Reading a minibinder interface on DNA polymerase III subunit chi

The binder covers a surface of DNA polymerase III subunit chi that mixes aromatic side chains, acidic and basic groups, and loops rich in proline and glycine. Every structure here is a prediction, and every verdict on binding is drawn from those predictions, with nothing measured.

The target sequence: MAQGIFYVLDGLDDDQQLSLFCDQIAQRWREQRSVRVWCRDQLQAEQLDEALWQQPVDAFVPHNIYGEGPPQGAPVEICWAGNDAPARRTAVVVNLMDELPPLQGVRLIIDRVPSAETERQQARERYKSYRSQRIELQTINAAELTSNSEK

The starting binder, a helical design of 93 residues: LEALKRKLRRVRRLLGQKEEEFPELIARLERRRRDLAEAIASGASGERIAEIARQVAYLERSVERLKAGLAFTDAQEKALERLIAEEERRQRQ

The two are predicted to dock like this:
Amino acid sequence: MAQGIFYVLDGLDDDQQLSLFCDQIAQRWREQRSVRVWCRDQLQAEQLDEALWQQPVDAFVPHNIYGEGPPQGAPVEICWAGNDAPARRTAVVVNLMDELPPLQGVRLIIDRVPSAETERQQARERYKSYRSQRIELQTINAAELTSNSEK
Amino acid sequence: LEALKRKLRRVRRLLGQKEEEFPELIARLERRRRDLAEAIASGASGERIAEIARQVAYLERSVERLKAGLAFTDAQEKALERLIAEEERRQRQ
């Protein structure tokens, strides 16, 4: 059964949100999983591409935007809705779009719940759609992850 | 065009940094392999031998990961060089 995680973004600024997704991408790549990230647009894709060069620190995550790398692709591939990226079976999909990404072969879908109400409603619709496809979902409060208060 | 050139410069910097790290990682692996051989030869406890063996396995995986990363980054450099050359030729026409 495929699994899904929705990260609640309340309390995170833009830089913290970006760091969250870089951390998640790096983690899944270290688990030896292929990752496809679907961005809202080219601007977001370029921002994520740049961020992955810098973080997580010393991770050396092999990534590129679709079309800018080797023909067989990268373990982490970034694309956006108007990009010519073909649908490809991918174990991990990270969705940063307002609509559903291609889900062929997915084992883990990572999505988010934005703080703005309109975007939250869109996230609720995506949540319902993943449930209808029998994806087992959980929700995580991302602000709790950025808080290293235990020690 | 300038965005691609910026990406190529960054890729080249990363490749150089990781190529410098590789010999040190290999040296660490070889030292730990020698430690394992010495522990076996000296009759160290099974627990001590297992501990060193786990460290060797960790380093072996690290070497494989770095080798794969170097290979990918080299291929990425070549892909970017190709794209830049194509764009420069197109702009000359």
């Amino acid at each position: 059964m495929a699994q899904g995680i929705f990260y609640v973004l309340d309390g995170l600024d833009d830089d913290q949100q970006l760091s969250l997704f870089c951390d998640q991408i790096a983690q899944r790549w270290r688990e030896q999983r292929s990752v496809r990230v679907w961005c809202r647009d080219q601007l977001q894709a370029e921002q994520l591409d740049e961020a992955l060069w810098q973080q997580p620190v010393d991770a050396f995550v092999p990534h590129n935007i679709y079309g800018e790398g080797p023909p067989q692709g990268a373990p982490v591939e970034i694309c956006w809705a108007g990009n010519d990226a073909p649908a490809r079976r991918t174990a991990v999909v990270v969705n940063l779009m307002d609509e559903l990404p291609p889900l062929q072969g997915v084992r883990l879908i990572i999505d988010r719940v934005p703080s703005a109400e309109t975007e939250r409603q869109q996230a609720r619709e995506r949540y319902k759609s993943y449930r209808s496809q029998r994806i087992e979902l959980q929700t995580i409060n991302a602000a709790e992850l950025t808080s290293n208060s235990e020690k | 065009l300038e965005a691609l050139k910026r990406k190529l410069r960054r890729v080249r910097r990363l490749l150089g940094q990781k190529e410098e790290e590789f010999p040190e990682l290999i040296a660490r692996l070889e030292r730990r392999r020698r430690d394992l051989a010495e522990a076996i030869a000296s009759g160290a406890s099974g627990e001590r031998i297992a501990e060193i063996a786990r460290q060797v396995a960790y380093l072996e995986r690290s070497v494989e990961r770095l080798k794969a990363g170097l290979a990918f980054t080299d291929a990425q450099e070549k892909a970017l060089e190709r794209l830049i050359a194509e764009e420069e030729r197109r702009q000359r026409q």

Each round mutates the parent, the best design so far, and is judged against it.

What happens with glutamine in place of Phe72 and tyrosine in place of Gln76, both in the binder's second helix? The variant is far less likely to bind, by the model, and is dropped. In the parent, Phe72 lies against the target's Pro62, His63, Pro70, Ala74 and Pro75, while Gln76 touches Trp53 and hydrogen-bonds to the His63 backbone. The variant cannot be placed reliably, and neither mutation can be blamed alone.

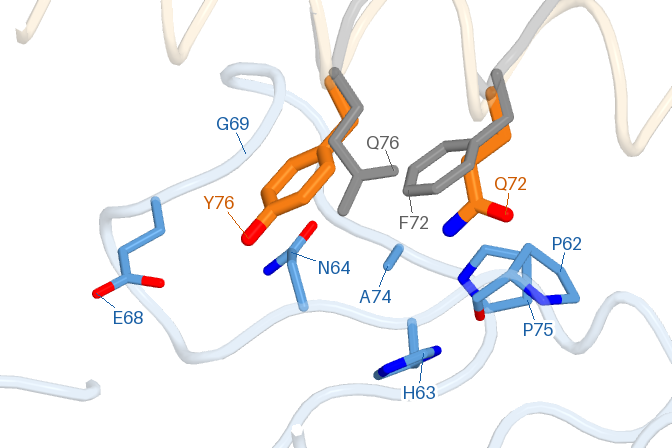
Gln72 and Tyr76 overlaid on the parent's pose near target Pro62, His63 and Pro75, with old side chains gray, new ones orange and target residues blue. In every panel, a dashed line is a polar contact in that particular model; the text goes by what most predictions agree on, which may be fewer bonds.

How does histidine fare in place of both Lys7, in the first helix, and Leu83, in the second? Binding becomes far less likely by the model, so the parent stays. Lys7 forms salt bridges with target Glu46, Asp49 and Glu68, and Leu83 rests against Glu68. No dependable pose emerges. Short, mostly neutral histidine probably serves this acidic patch poorly, though either mutation could be responsible.

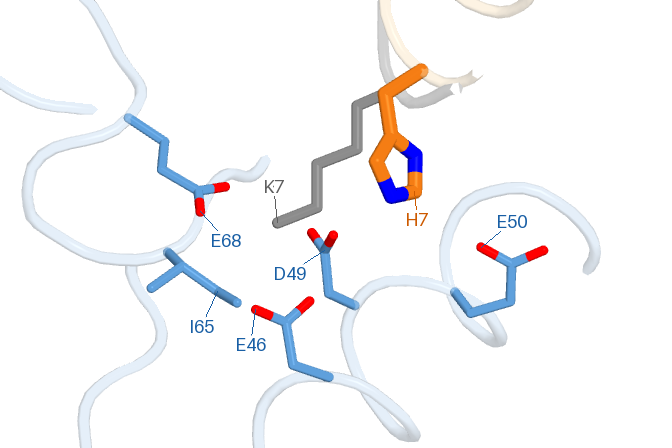
Histidine in place of Lys7, overlaid on the parent's pose near target Glu46, Asp49 and Glu68.

What about leucine in place of Ala79, in the second helix? The model finds this variant less likely to bind, and it is set aside. Ala79 sits against target Gly69, where a larger side chain may lack room, but the variant's position is too uncertain to confirm that.

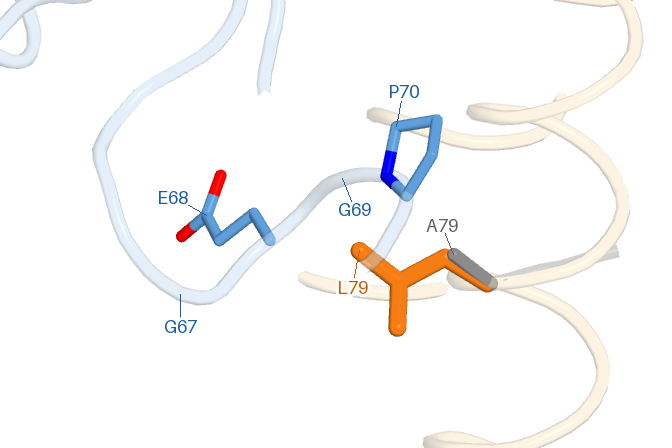
Leucine in place of Ala79, overlaid on the parent's pose beside target Gly69 and Pro70.

What does leucine do in place of Phe72? It makes binding far less likely, by the model, so phenylalanine stays. The variant has no trustworthy pose. Since leucine is also hydrophobic, the target's proline-lined site seems to need something more, perhaps a flat ring.

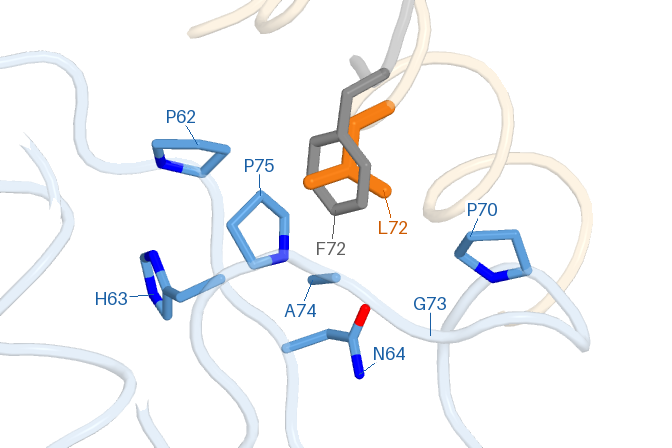
Leucine in place of Phe72, with target Pro62, His63, Pro70 and Pro75.

How does arginine fare in place of Leu14, in the first helix? This design is more likely to bind, by the model, and becomes the parent. Both side chains lie against target Trp53 and Phe60, so the contacts do not explain the gain.

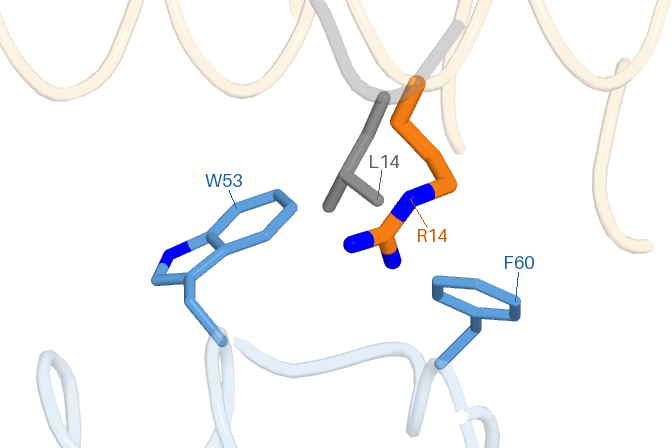
Arginine in place of Leu14, with target Trp53 and Phe60.

What follows from tyrosine in place of Leu66, in the second helix? The model rates binding more likely, and the mutation is kept. Leu66 has no consistent contact in the parent, whereas Tyr66 meets target Phe60, suggesting useful packing between rings. Binder Arg14 also gains a salt bridge to Glu50 and contact with Gln54, and Lys18 hydrogen-bonds to the Trp53 backbone. Binder Arg10 loses its Glu50 bridge and, like Val11, its contact with Trp53.

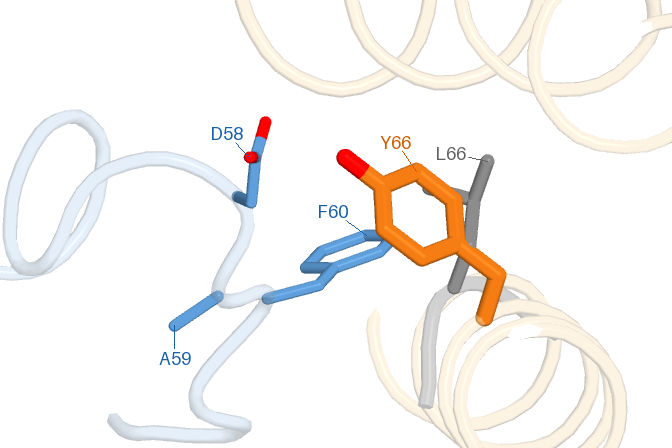
Tyrosine in place of Leu66 near target Phe60, with the old binder overlaid on the new pose.

What if leucine now returns in place of Arg14? The result is far less likely to bind, by the model, and arginine remains. Leucine still touches target Trp53 but gives up Gln54 and the Glu50 salt bridge. Binder Arg10 picks up that bridge, apparently without making up for a side chain offering both packing and charge.

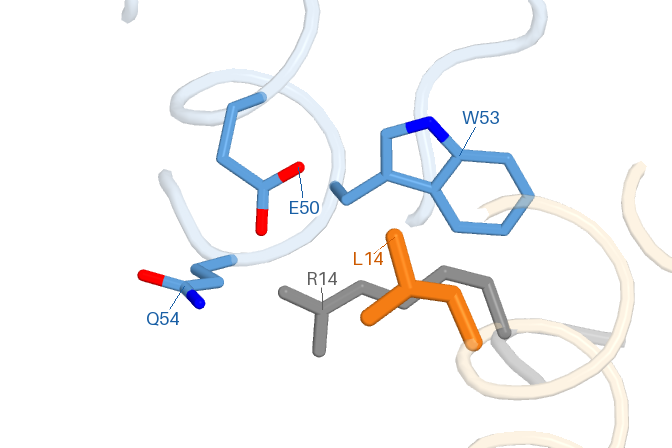
Leucine in place of Arg14, with target Glu50, Trp53 and Gln54.

What is the effect of alanine in place of Phe72? By the model, binding is far less likely, and the parent stands. Of the ring's target partners, alanine keeps only Pro62. Binder Gln76 gains contact with target Asn64, but a methyl group probably leaves too much of the site empty.

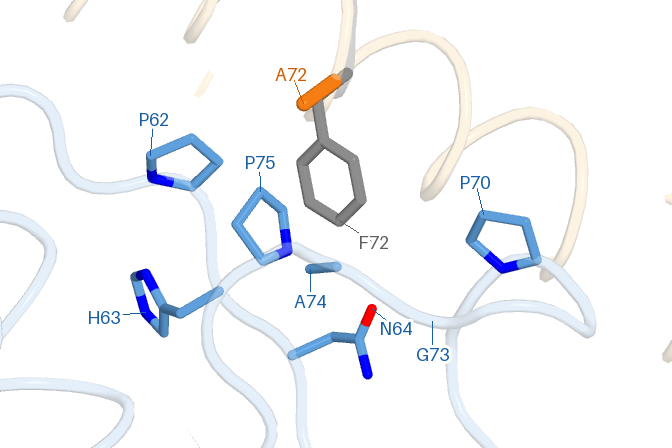
Alanine in place of Phe72, with target Pro62, His63, Pro70 and Pro75.

What comes of glutamate in place of Arg65, in the second helix? The variant is far more likely to bind, by the model, and takes over as parent. Arg65 holds its positive charge close to target Arg30. Glutamate keeps the contact with target Trp29 and turns that repulsion into a salt bridge, the likely source of the gain. Binder Tyr58 also gains a hydrogen bond to Asp58, and Lys18 to the Ala59 backbone.

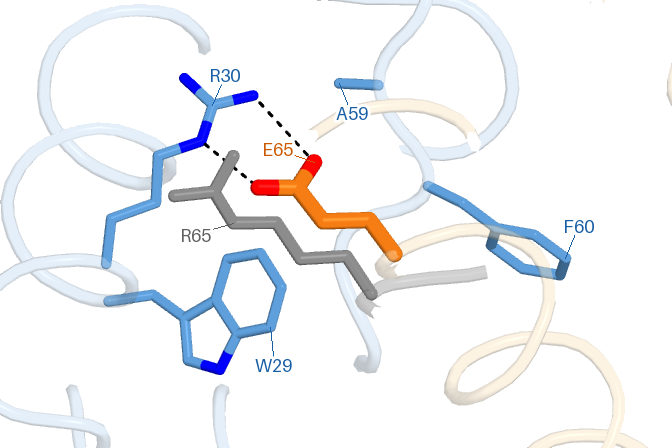
Glutamate in place of Arg65, with target Trp29 and Arg30.

How does the second helix take isoleucine in place of Ala68 and phenylalanine in place of Leu70? Together they make binding more likely by the model, and both carry forward. Ile68 reaches target Trp29, where alanine makes no lasting contact, and Phe70 meets target Phe60 as leucine does. Binder Val11 also regains Trp53. Fuller hydrophobic packing is plausible, but the credit cannot be divided.

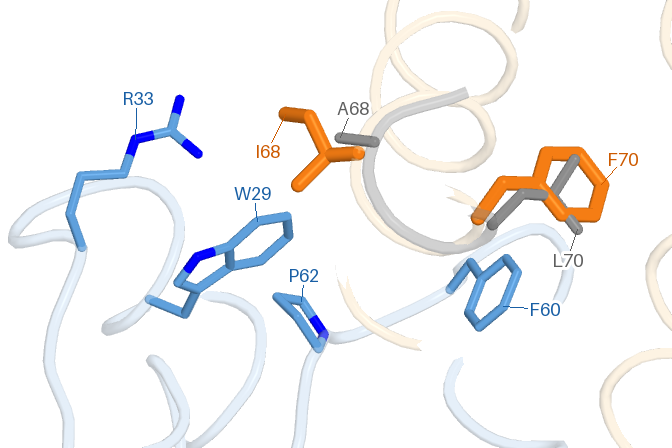
Isoleucine in place of Ala68 and phenylalanine in place of Leu70, with target Trp29 and Phe60.

What about arginine in place of Glu65, with lysine in place of Tyr66? This pair is far less likely to bind, by the model, and is discarded. Like charges again replace the salt bridge at target Arg30, while Lys66 keeps target Phe60 but loses Ala59. Binder Arg28 also loses a salt bridge to Asp58. Repulsion fits the earlier round at position 65, though lysine may contribute.

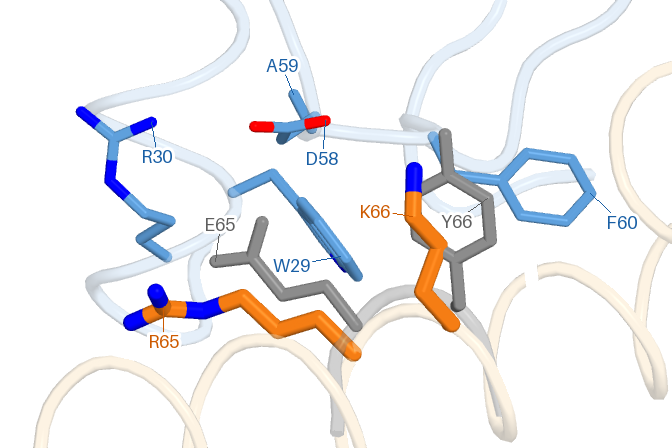
Arginine in place of Glu65 and lysine in place of Tyr66, with target Arg30, Ala59 and Phe60.

What happens with histidine in place of Phe72 and alanine in place of Thr73? Binding is about as likely as before, by the model, and the parent is retained. His72 loses target Pro75 but keeps the other packing and hydrogen-bonds to Asn64 and the His63 backbone. Ala73 touches target Trp53 as threonine does. A polar ring therefore seems acceptable, at least in this pairing.

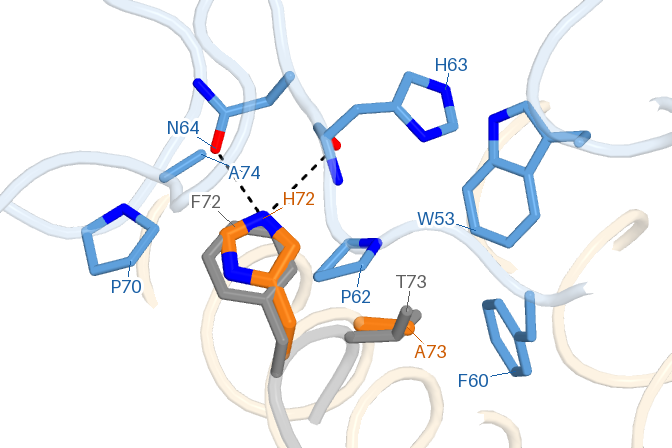
Histidine in place of Phe72 and alanine in place of Thr73, with target Trp53, Pro62, His63 and Asn64.

And tyrosine in place of Phe72? The model finds it about equally likely to bind, so phenylalanine remains. Tyrosine keeps the target's prolines and Ala74, trading contact with His63 for a hydrogen bond to Asn64. Set beside leucine and alanine, this suggests that the aromatic ring is what matters.

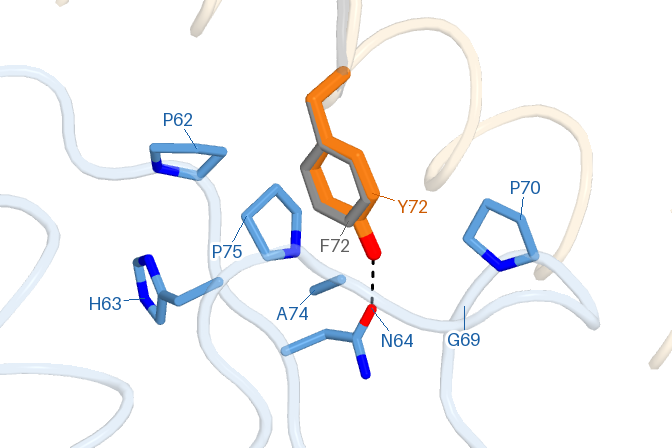
Tyrosine in place of Phe72, with target Pro62, Asn64, Pro70 and Pro75.

What results from phenylalanine in place of Val11 and leucine in place of Phe70? The design is less likely to bind, by the model, and is not kept. The mutated positions still touch target Trp53 and Phe60, respectively. Although some contacts appear elsewhere, binder Lys7 loses Asp49, Ile68 loses Trp29 and Phe72 loses His63. Either mutation may shift how the helices sit.

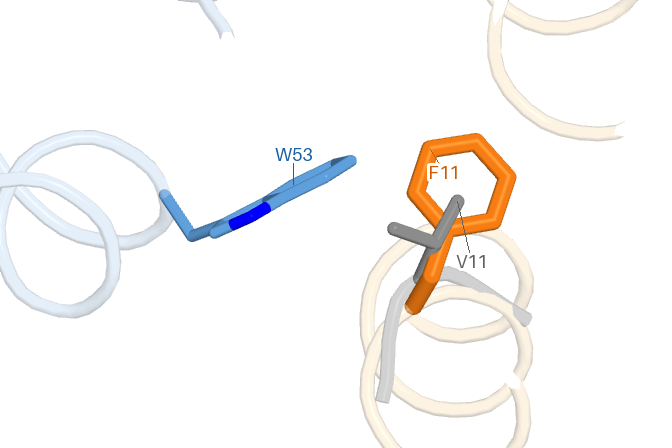
Phenylalanine in place of Val11, beside target Trp53.

How does valine fare in place of Ile52, in the second helix? The modelled likelihood of binding is essentially unchanged, and the parent stays. Neither side chain makes steady contact with the target, which probably explains the tolerance.

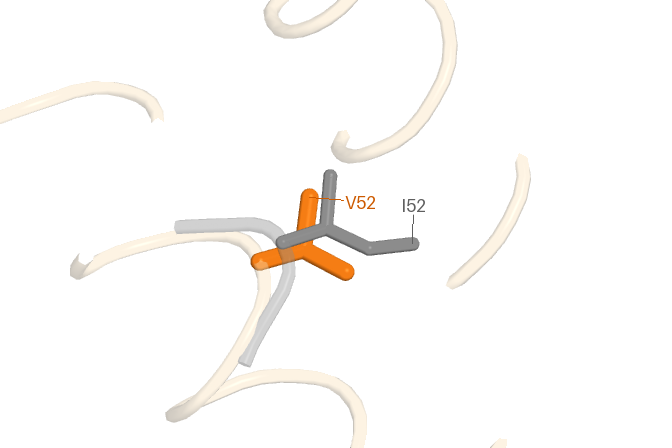
Valine in place of Ile52, with no target residue near enough to draw.

What does arginine do in place of Leu80, in the second helix? By the model, it leaves binding about as likely, and it is not adopted. Arginine keeps the contact with target Glu68 and adds a salt bridge there. Among other shifts, binder Lys7 loses its bridge to Asp49 and Thr73 leaves Trp53, so gains and losses may cancel.

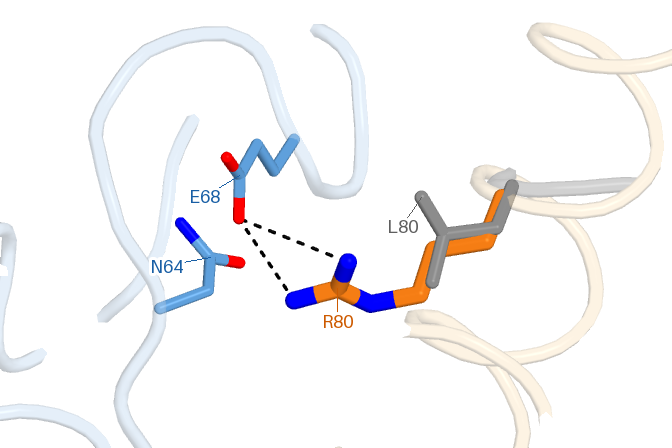
Arginine in place of Leu80, with target Asn64 and Glu68.

The best design comes from the tenth round and carries Arg14, Glu65, Tyr66, Ile68 and Phe70. It is far more likely to bind than the start, by the model, and its interface is confidently predicted.

Its sequence: LEALKRKLRRVRRRLGQKEEEFPELIARLERRRRDLAEAIASGASGERIAEIARQVAYLERSVEEYKIGFAFTDAQEKALERLIAEEERRQRQ

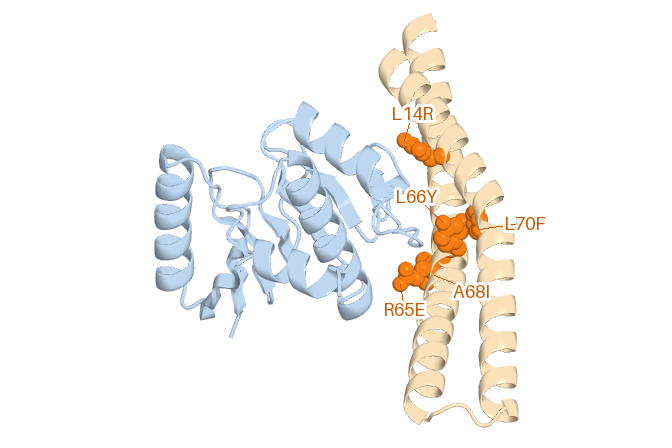
The final complex, with the target pale blue, the binder pale orange and side chains that differ from the start as orange spheres.

The predictions favor an aromatic ring at binder position 72 against the target's prolines, arginine at 14 beside Glu50 and Trp53, and glutamate at 65 opposite Arg30. They also favor tyrosine at 66 against Phe60 and a small residue at 79 by Gly69. Paired mutations give less direct support to lysine at 7 for the acidic patch and large hydrophobic residues at 68 and 70 for Trp29 and Phe60. They argue against a nonaromatic residue at 72, positive charge at 65, and leucine at 14 or 79.